# An antibody Fv against a Bacteroidota lipocalin-like protein

The target was a lipocalin-like domain-containing protein from Bacteroidota. Its site was a stretch of strands rich in acidic side chains, interspersed with nonpolar patches and bordered by loops bearing aromatic residues.

Target sequence: MNIKTLLLIGLLVTAFACHTDDDMLSDLEGTYVGIFEREGITSQVELDFDNGTYIGESDTDRFPAICHGTYNIANNSLHFENLCYWTADFDWTLILYNNWTFTLEDNVLILTNSIGDTYTLTKQ

Starting Fv: VH: QVQLQQSGPRLVRPSQTLSLTCAISGDSVSSSNSRWSWIRQSPSRGLEWLGRTNYLSGWLNYYAVSVKSRITVNPDTSRNQFTLQLNSVTPEDTALYYCARINREGRLSRYFDYWGQGTLVTVSS VL: QSALTQPASVSGSPGQSITISCTGTSSEVSYLAFLSWYQQHPDKAPKVLLYDVSKRASGVSSRFSGSKSGNTASLTISGLQAEDQADYHCSSWVYSSSLVFGGGTKLTVL

Here is the predicted structure of the unmutated complex.
């Protein structure tokens, strides 16, 4: 395999990977409405994704704690950086931050974290 | 041009229900691009957000913690309006009440771009 | 008790620049990205000037500008005019879908 063929294959793989990630990021963009759940306790959530920035709202104070921040996709997970200031006087595991596994099928977004919390959201 | 026109009684007795209406022209109460809020203003507390309703695959309602047990915001698509209902009022609910719109076209923005003219409600026996 | 603190009053002369501050007194206020400013003349509803800290609403003069540093946002009015005499309110979104307003600042143009 010559160097021109390796560069072409490398460009194609890079373009496909970037295009696939861009397609998933583009598919994610929008307004979502649904439910947050921890151990059978639920709240209603509105969550917006726009060009790497998210903002969200809950009908129950700090359950969950969404506020706003940035997001990206890595290793089949959504990575959230929460940019709000949080006090030390509540359960910080309720904050939408760090890595969440996700599926997006038929306009239904499901987010799950390592302790079993879920967001089940329908794209509007 | 969006315009919000308020109506409702200006005097309410303690323990009764305060009811106000905001009629919308130039937009739809069920528009997915708009959120519909009630805000009040008093000398002691200044501007205070009370609650909102918006339509996204169904009606979503959000209420300030301070009034959550007493408030309902109801849309009326047939009249293109939304109402404030605040139960069990006391003299501390005396205020100038506004309806206002939050525009969602920016998706992430949270500001009130159109306001009603205001309704001064006095709660007094 | 407001999570957003504003000075009660400020004053300036025509042609000067003035600045009105809005300081978050609670770490629960998420005003860093979604703070807005409203102008309110006597007996009138508030009118939005700025949103998202520094973005001007449609039809608002470039004499109005906004910035933030740490937990303090600032509204600057340059080229002060008599019509700028009004109350000014900041507002920030708080998690759980609540919005809070500052206590308001009365601007007097001398």
């Amino acid at each position: 395999m010559n160097i021109k063929t390796l560069l072409l294959i490398g460009l194609l793989v890079t373009a496909f990977a970037c295009h696939t990630d861009d397609d998933m990021l583009s598919d994610l963009e929008g307004t979502y409405v649904g439910i947050f759940e921890r151990e059978g306790i639920t709240s209603q959530v509105e969550l917006d994704f726009d060009n790497g920035t998210y903002i969200g709202e809950s009908d129950t104070d700090r359950f969950p704690a969404i506020c706003h921040g940035t997001y990206n996709i890595a290793n089949n997970s959504l990575h959230f950086e929460n940019l709000c200031y949080w006090t030390a006087d509540f359960d910080w595991t309720l904050i939408l931050y760090n890595n969440w596994t996700f599926t997006l099928e038929d306009n239904v977004l499901i987010l799950t974290n390592s302790i079993g919390d879920t967001y089940t959201l329908t794209k509007q | 041009q969006v315009q919000l026109q308020q109506s409702g009684p200006r005097l309410v007795r303690p323990s009764q229900t305060l009811s106000l209406t905001c009629a919308i022209s130039g937009d739809s109460v069920s528009s997915s691009n708009s959120r519909w809020s009630w805000i009040r203003q008093s000398p002691s507390r200044g501007l205070e957000w009370l609650g909102r309703t918006n339509y996204l695959s169904g009606w979503l309602n959000y209420y300030a913690v301070s009034v959550k047990s007493r408030i309902t915001v109801n849309p009326d698509t047939s009249r293109n309006q939304f109402t404030l209902q605040l139960n069990s009022v006391t003299p501390e609910d005396t205020a100038l009440y506004y309806c206002a719109r939050i525009n969602r076209e920016g998706r992430l923005s949270r500001y009130f771009d159109y306001w009603g003219q205001g309704t001064l409600v006095t709660v007094s026996s | 008790q407001s999570a957003l603190t504003q000075p009660a009053s400020v004053s300036g002369s025509p042609g000067q620049s003035i600045t009105i501050s809005c300081t978050g007194t609670s770490s629960e206020v998420s005003y860093l990205a979604f703070l807005s400013w409203y102008q309110q003349h006597p007996d009138k509803a508030p009118k939005v000037l700025l949103y998202d800290v520094s973005k001007r609403a449609s039809g608002v003069s470039s004499r109005f500008s906004g910035s933030k540093s740490g937990n303090t946002a600032s509204l600057t009015i340059s080229g002060l005019q008599a019509e700028d005499q009004a109350d000014y309110h900041c507002s920030s979104w708080v998690y759980s879908s609540s919005l809070v307003f500052g206590g308001g600042t009365k601007l007097t143009v001398l």

The complexes were modelled, and all binding outcomes are predictions drawn from them rather than measurements. Residues are numbered sequentially along each chain.

At the start, heavy-chain Arg35, Arg52, Arg104, Arg107 and Arg110 formed salt bridges across the target's Glu46, Asp48, Asp50 and Glu57. Light-chain aromatics lay against target Ile55, Cys67, His68 and Trp86. Each variant was built on, and compared with, the best design so far, termed the incumbent.

## Variant 1

Heavy-chain Arg52 to Leu was combined with light-chain Phe34 to Glu, and predicted affinity fell sharply. Arg52 had paired with target Glu46 and Glu57, while Phe34 had rested on target Ile55 and His68. The variant could not be placed reliably, leaving its contacts unknown. Removing a positive charge and adding a negative one probably suited the acidic site poorly, but neither replacement was tested alone. Both were dropped.

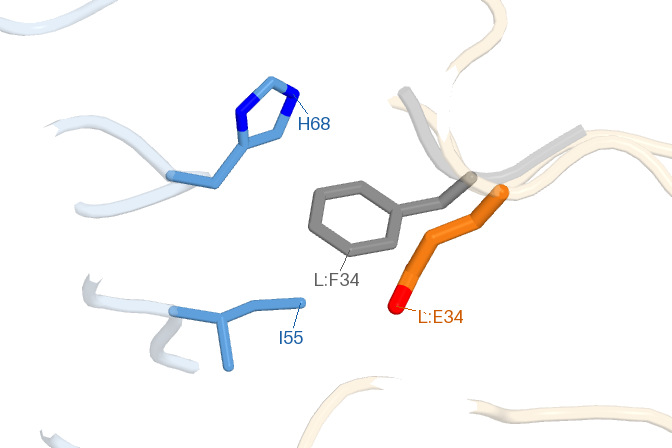
Light-chain Phe34 to Glu beside target Ile55 and His68, with the old side chain gray, the new one orange and target residues blue. In every panel, a dashed line is a polar contact in that particular model; the discussion ignores those that don't recur across predictions.

## Variant 2

Heavy-chain Asn61 to Ser, in CDR-H2, left predicted affinity about the same. Asn61 had no stable target contact, and serine only grazed target Asp59, so little was apparently at stake. The start remained the incumbent.

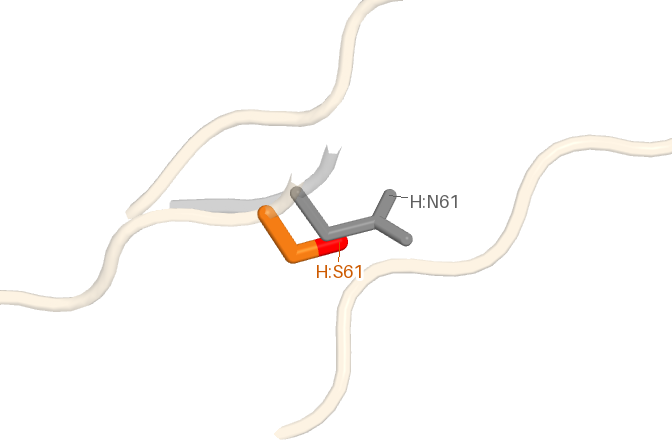
Heavy-chain Asn61 to Ser, with no target residue near enough to draw.

## Variant 3

With light-chain Glu28 to Asp, in CDR-L1, predicted affinity held steady. The shorter acid lost the salt bridge to target Arg62. Light-chain Tyr95 also lost its hydrogen bond to that arginine, and heavy-chain Arg35 its bridge to target Asp48. New hydrogen bonds from light-chain Ser30 to target His68, Leu83 and Tyr85 may have compensated. The replacement was not kept.

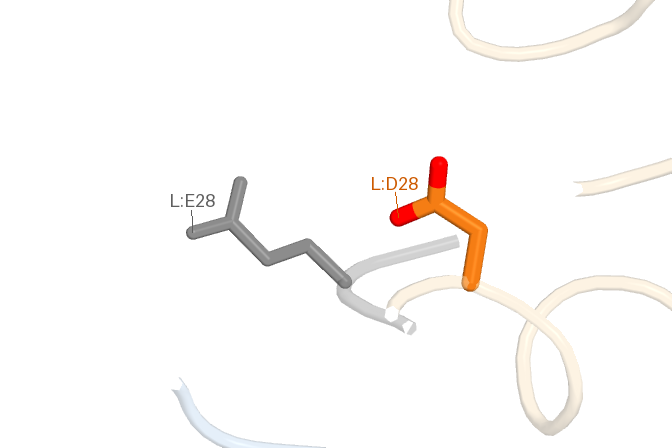
Light-chain Glu28 to Asp, with the old binder laid onto the new pose and no target residue near enough to draw.

## Variant 4

After heavy-chain Leu60 to Pro, in CDR-H2, the modelled interface deteriorated. Leucine had covered target Val33, Gln44 and Glu46, whereas proline met Gln44 and Asp59. Heavy-chain Trp59 gained contacts nearby, but heavy-chain Arg35 and Arg52 lost salt bridges to target Asp48 and Glu46, respectively. Proline's short reach and constrained backbone may have reseated the loop. Leu60 stayed.

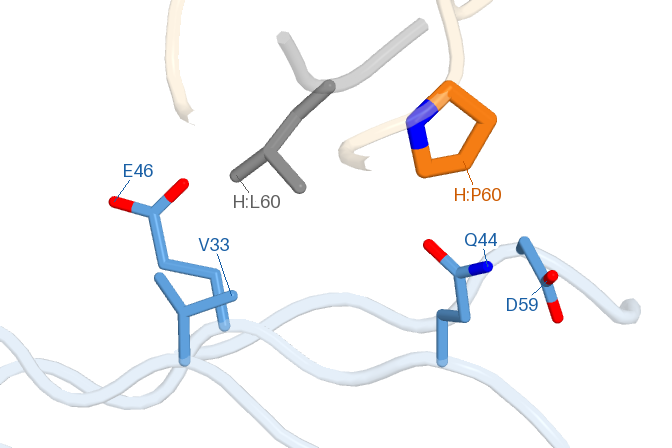
Heavy-chain Leu60 to Pro, with target Val33, Gln44, Glu46 and Asp59.

## Variant 5

Heavy-chain Gly58 to Gln, also in CDR-H2, raised predicted affinity. Glycine had made no lasting contact; glutamine lay against target Val33 and hydrogen-bonded to Gln44. Elsewhere, light-chain Ser27 met target Tyr85, and heavy-chain Ser57 lost a backbone hydrogen bond to target Gln124. Glutamine's methylenes and terminal amide plausibly matched this partly nonpolar, partly polar patch. This variant became the incumbent.

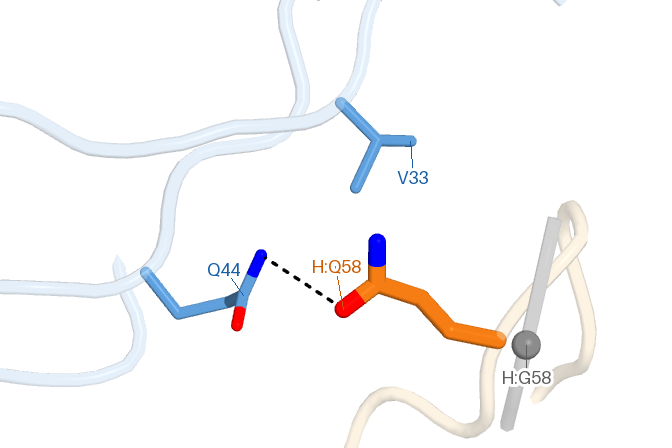
Heavy-chain Gly58 to Gln, with target Val33 and Gln44.

## Variant 6

With heavy-chain Leu60 to Lys, predicted affinity fell. Lysine traded leucine's packing against target Val33, Gln44 and Glu46 for a salt bridge to Asp59. Heavy-chain Gln58 left target Val33, while heavy-chain Tyr62 and Lys68 lost hydrogen bonds to target Glu46 and the Asp59 backbone, respectively. The new charge pair apparently could not repay these losses, and the incumbent stood.

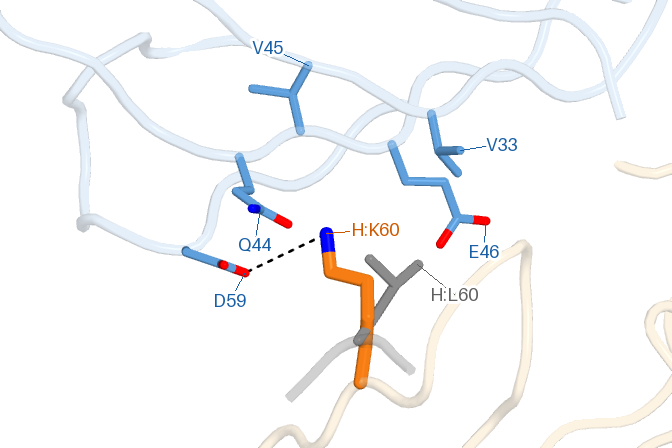
Heavy-chain Leu60 to Lys, with target Val33, Gln44, Glu46 and Asp59.

## Variant 7

Heavy-chain Leu60 to Arg caused a large fall in predicted affinity. Arginine still touched target Val33 and Glu46 and hydrogen-bonded to Gln44, although heavy-chain Gln58 again lost target Val33. Heavy-chain Ser57 and Tyr62 even gained contacts. A bulky, charged group may fit here less well than leucine, but the contacts do not explain the size of the fall. Leucine was retained.

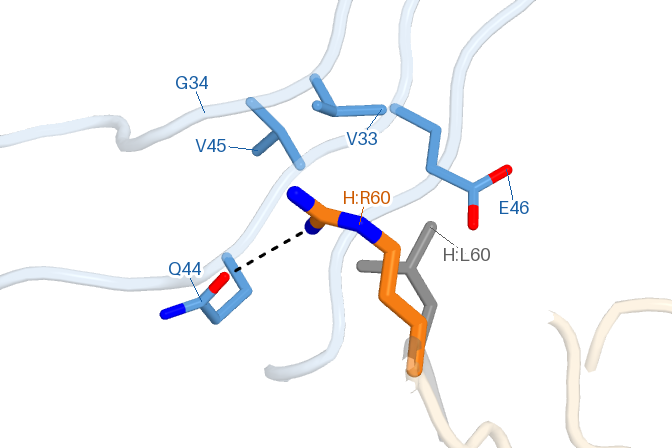
Heavy-chain Leu60 to Arg, with target Val33, Gln44 and Glu46.

## Variant 8

Heavy-chain Leu108 to Pro was introduced in CDR-H3, and the modelled interface deteriorated. Leucine had lain against target Thr53 and Ile55. Proline kept Ile55 but exchanged Thr53 for Asp48 and Asp50, while neighbouring heavy-chain Arg107 stopped packing against target Gly30 and Asp48. This suggested a less suitable loop shape, and the variant was set aside.

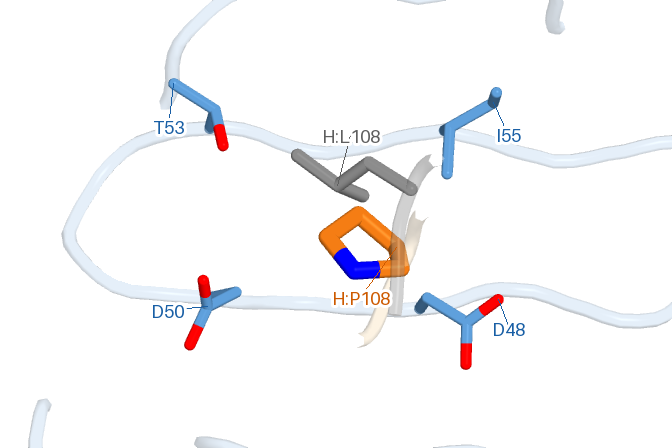
Heavy-chain Leu108 to Pro, with target Asp48, Asp50, Thr53 and Ile55.

## Variant 9

Light-chain Glu28 to Asp, now alongside heavy-chain Gln58, made no appreciable difference to predicted affinity. In this incumbent, Glu28 merely brushed target Tyr85 and no longer bridged to Arg62. Aspartate made no stable contact, and heavy-chain Arg107 lost touch with target Gly30. These losses seemed minor, and the incumbent was unchanged.

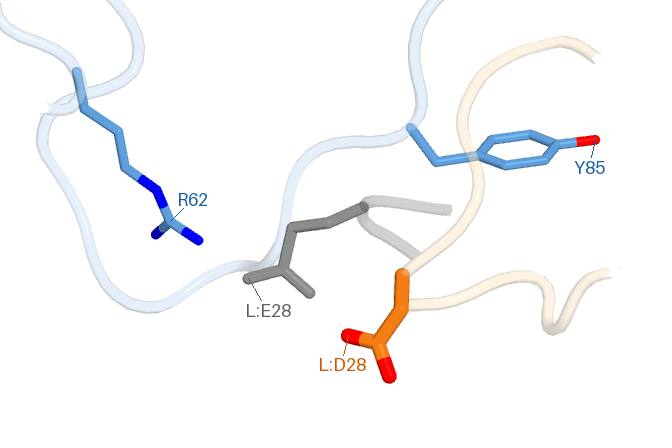
Light-chain Glu28 to Asp, with target Arg62 and Tyr85.

## Variant 10

Heavy-chain Gly106 to Asn was combined with light-chain Ser27 to Tyr, and predicted affinity rose. Position 106, in CDR-H3, had no stable target contact before or after. In CDR-L1, serine had touched target Tyr85, and the larger tyrosine reached Thr87 as well. Heavy-chain Ser57 also regained its backbone hydrogen bond to target Gln124. Broader packing by the ring is a plausible cause, though the two replacements were not separated. Both were carried forward.

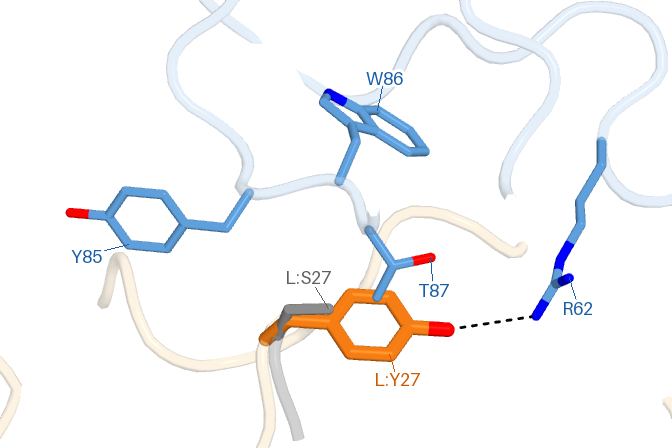
Light-chain Ser27 to Tyr, with target Arg62, Tyr85, Trp86 and Thr87.

## Variant 11

After light-chain Leu99 to Tyr, in CDR-L3, the modelled interface improved. Neither side chain engaged the target consistently, so the contacts offer no explanation. Tyr99 joined the incumbent.

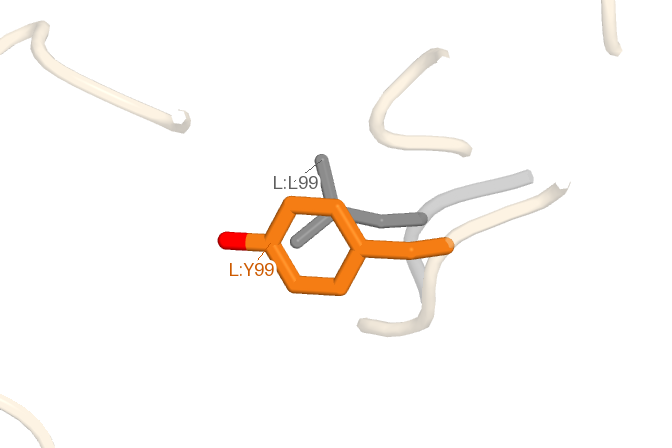
Light-chain Leu99 to Tyr, with no target residue near enough to draw.

## Variant 12

Heavy-chain Arg110 to Gln, in CDR-H3, lowered predicted affinity. Glutamine preserved packing against target Ile55 but lost arginine's salt bridges to Asp48 and Glu57. Hydrogen bonds from heavy-chain Arg104 to target Thr31, and from light-chain Tyr27 and Tyr95 to target Arg62, also disappeared. A neutral amide was probably a poor substitute for a cation between two acids. Arg110 stayed.

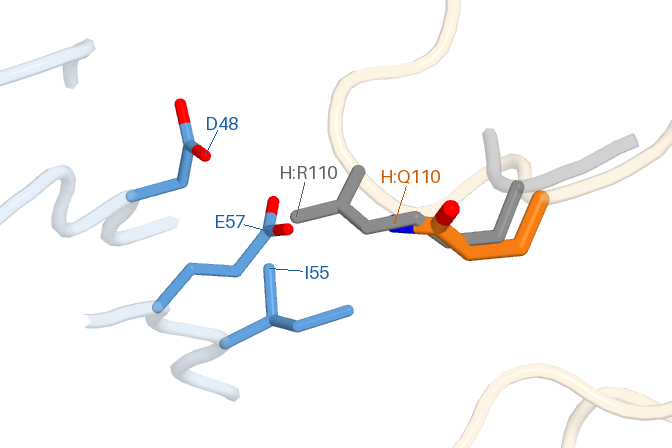
Heavy-chain Arg110 to Gln, with target Asp48, Ile55 and Glu57.

## Variant 13

With heavy-chain Arg110 to His, the modelled interface deteriorated. Histidine only skimmed target Ile55 and Glu57 and formed neither salt bridge. Light-chain Trp93 gained contacts with target Gly56 and Glu57, while light-chain Tyr95 lost its hydrogen bond to target Arg62. Shorter and usually uncharged, histidine likely shared glutamine's shortcomings, and it was not kept.

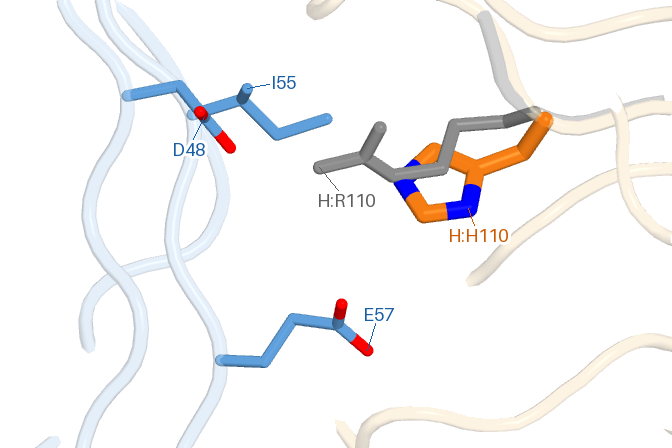
Heavy-chain Arg110 to His, with target Asp48, Ile55 and Glu57.

## Variant 14

Light-chain Tyr95 to Phe, in CDR-L3, left predicted affinity essentially level. The hydrogen bond to target Arg62 gave way to packing, and the ring stayed against target Cys67, Trp86 and Phe90. The hydroxyl thus appeared dispensable, although the incumbent kept its tyrosine.

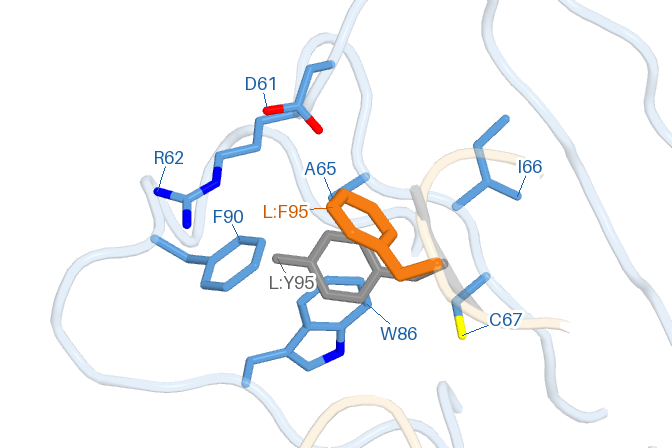
Light-chain Tyr95 to Phe, with target Arg62, Cys67, Trp86 and Phe90.

## Variant 15

After light-chain Tyr31 to Leu, in CDR-L1, predicted affinity scarcely moved. Tyrosine had lain against target His68, Leu83 and Tyr85, whereas leucine held no stable contact. Light-chain Tyr27 also lost its hydrogen bond to target Arg62. These contacts seemingly contributed little on balance. The replacement was not adopted.

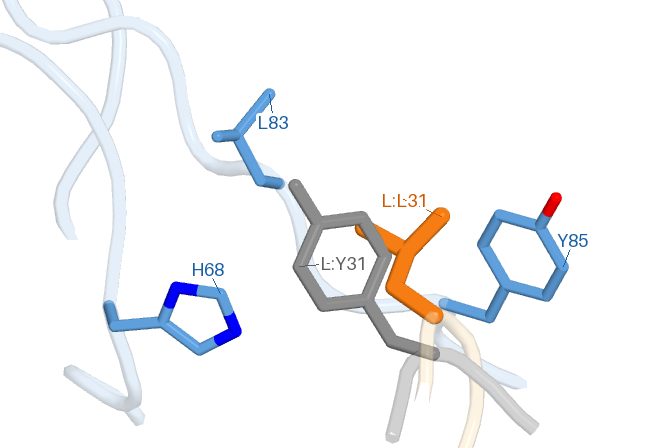
Light-chain Tyr31 to Leu, with target His68, Leu83 and Tyr85.

## Variant 16

With light-chain Tyr95 to Val, the modelled interface neither improved nor deteriorated appreciably. Valine kept target Cys67 and Trp86, added Cys84, and gave up Phe90 and the hydrogen bond to Arg62. Together with the phenylalanine result, this suggested that nonpolar packing sufficed here, even without a ring. The incumbent stood.

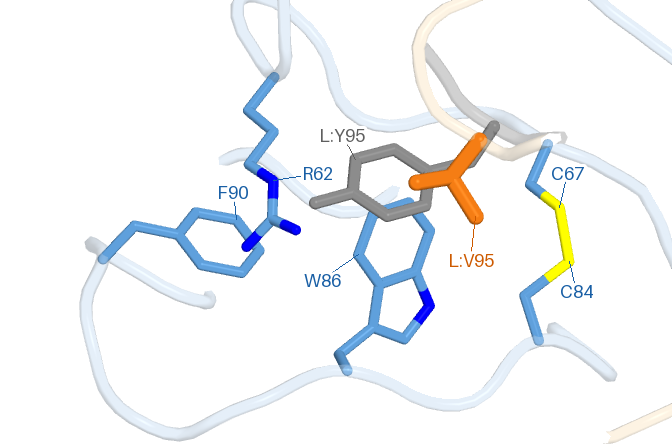
Light-chain Tyr95 to Val, with target Arg62, Cys67, Cys84, Trp86 and Phe90.

## Variant 17

Heavy-chain Leu60 to Val brought a fall in predicted affinity. Valine touched target Gln44 but missed Val33 and Glu46, and light-chain Tyr27 and Tyr95 lost their hydrogen bonds to target Arg62. Alongside proline, lysine and arginine, this implied that both leucine's reach and its nonpolar character mattered. Leu60 was retained.

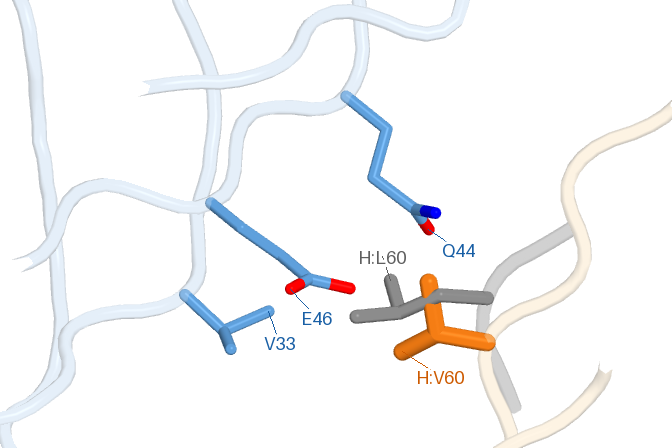
Heavy-chain Leu60 to Val, with target Val33, Gln44 and Glu46.

## Final design

Variant 11 was the best overall, with predicted affinity far above that of the start and a confidently modelled interface. It carried heavy-chain Gly58 to Gln and Gly106 to Asn, together with light-chain Ser27 to Tyr and Leu99 to Tyr.

Final Fv: VH: QVQLQQSGPRLVRPSQTLSLTCAISGDSVSSSNSRWSWIRQSPSRGLEWLGRTNYLSQWLNYYAVSVKSRITVNPDTSRNQFTLQLNSVTPEDTALYYCARINRENRLSRYFDYWGQGTLVTVSS VL: QSALTQPASVSGSPGQSITISCTGTSYEVSYLAFLSWYQQHPDKAPKVLLYDVSKRASGVSSRFSGSKSGNTASLTISGLQAEDQADYHCSSWVYSSSYVFGGGTKLTVL

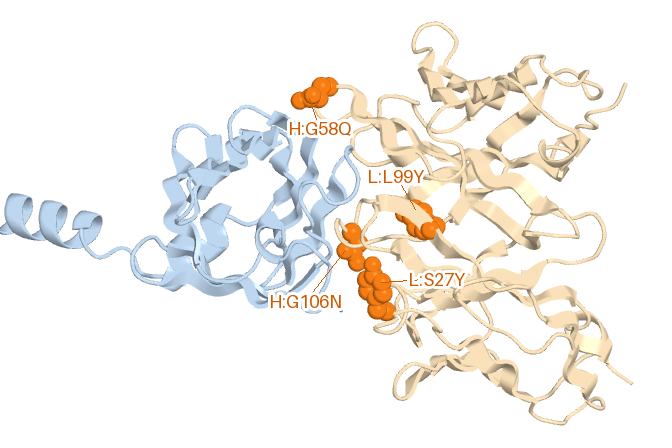
The whole final complex, with the target pale blue, the binder pale orange and side chains that differ from the start as orange spheres.

## What the target wants from a binder

The predictions favored long, positively charged side chains over the target's acidic strands. The clearest case was heavy-chain Arg110, between target Asp48 and Glu57; heavy-chain Arg35, Arg52, Arg104 and Arg107 completed that network but were not tested individually. Around target Val33 and Gln44, the models preferred leucine at heavy-chain position 60 and glutamine over glycine at 58. Against target Thr53 and Ile55, they preferred heavy-chain Leu108 to proline.

In the light chain, Phe34 and Trp93 covered target Ile55. Tyr99 was favored for reasons that remained unclear, and Tyr27 was favored in combination with heavy-chain Asn106. Light-chain positions 28, 31 and 95 tolerated the replacements tried, with 95 accepting either aromatic or smaller nonpolar side chains.

The predictions argued against proline at heavy-chain positions 60 and 108, loss of the charge at 110, and pairing heavy-chain Leu52 with light-chain Glu34. They also disfavored shorter or positively charged side chains at heavy-chain position 60, where nonpolar packing was preferred even on this acidic target.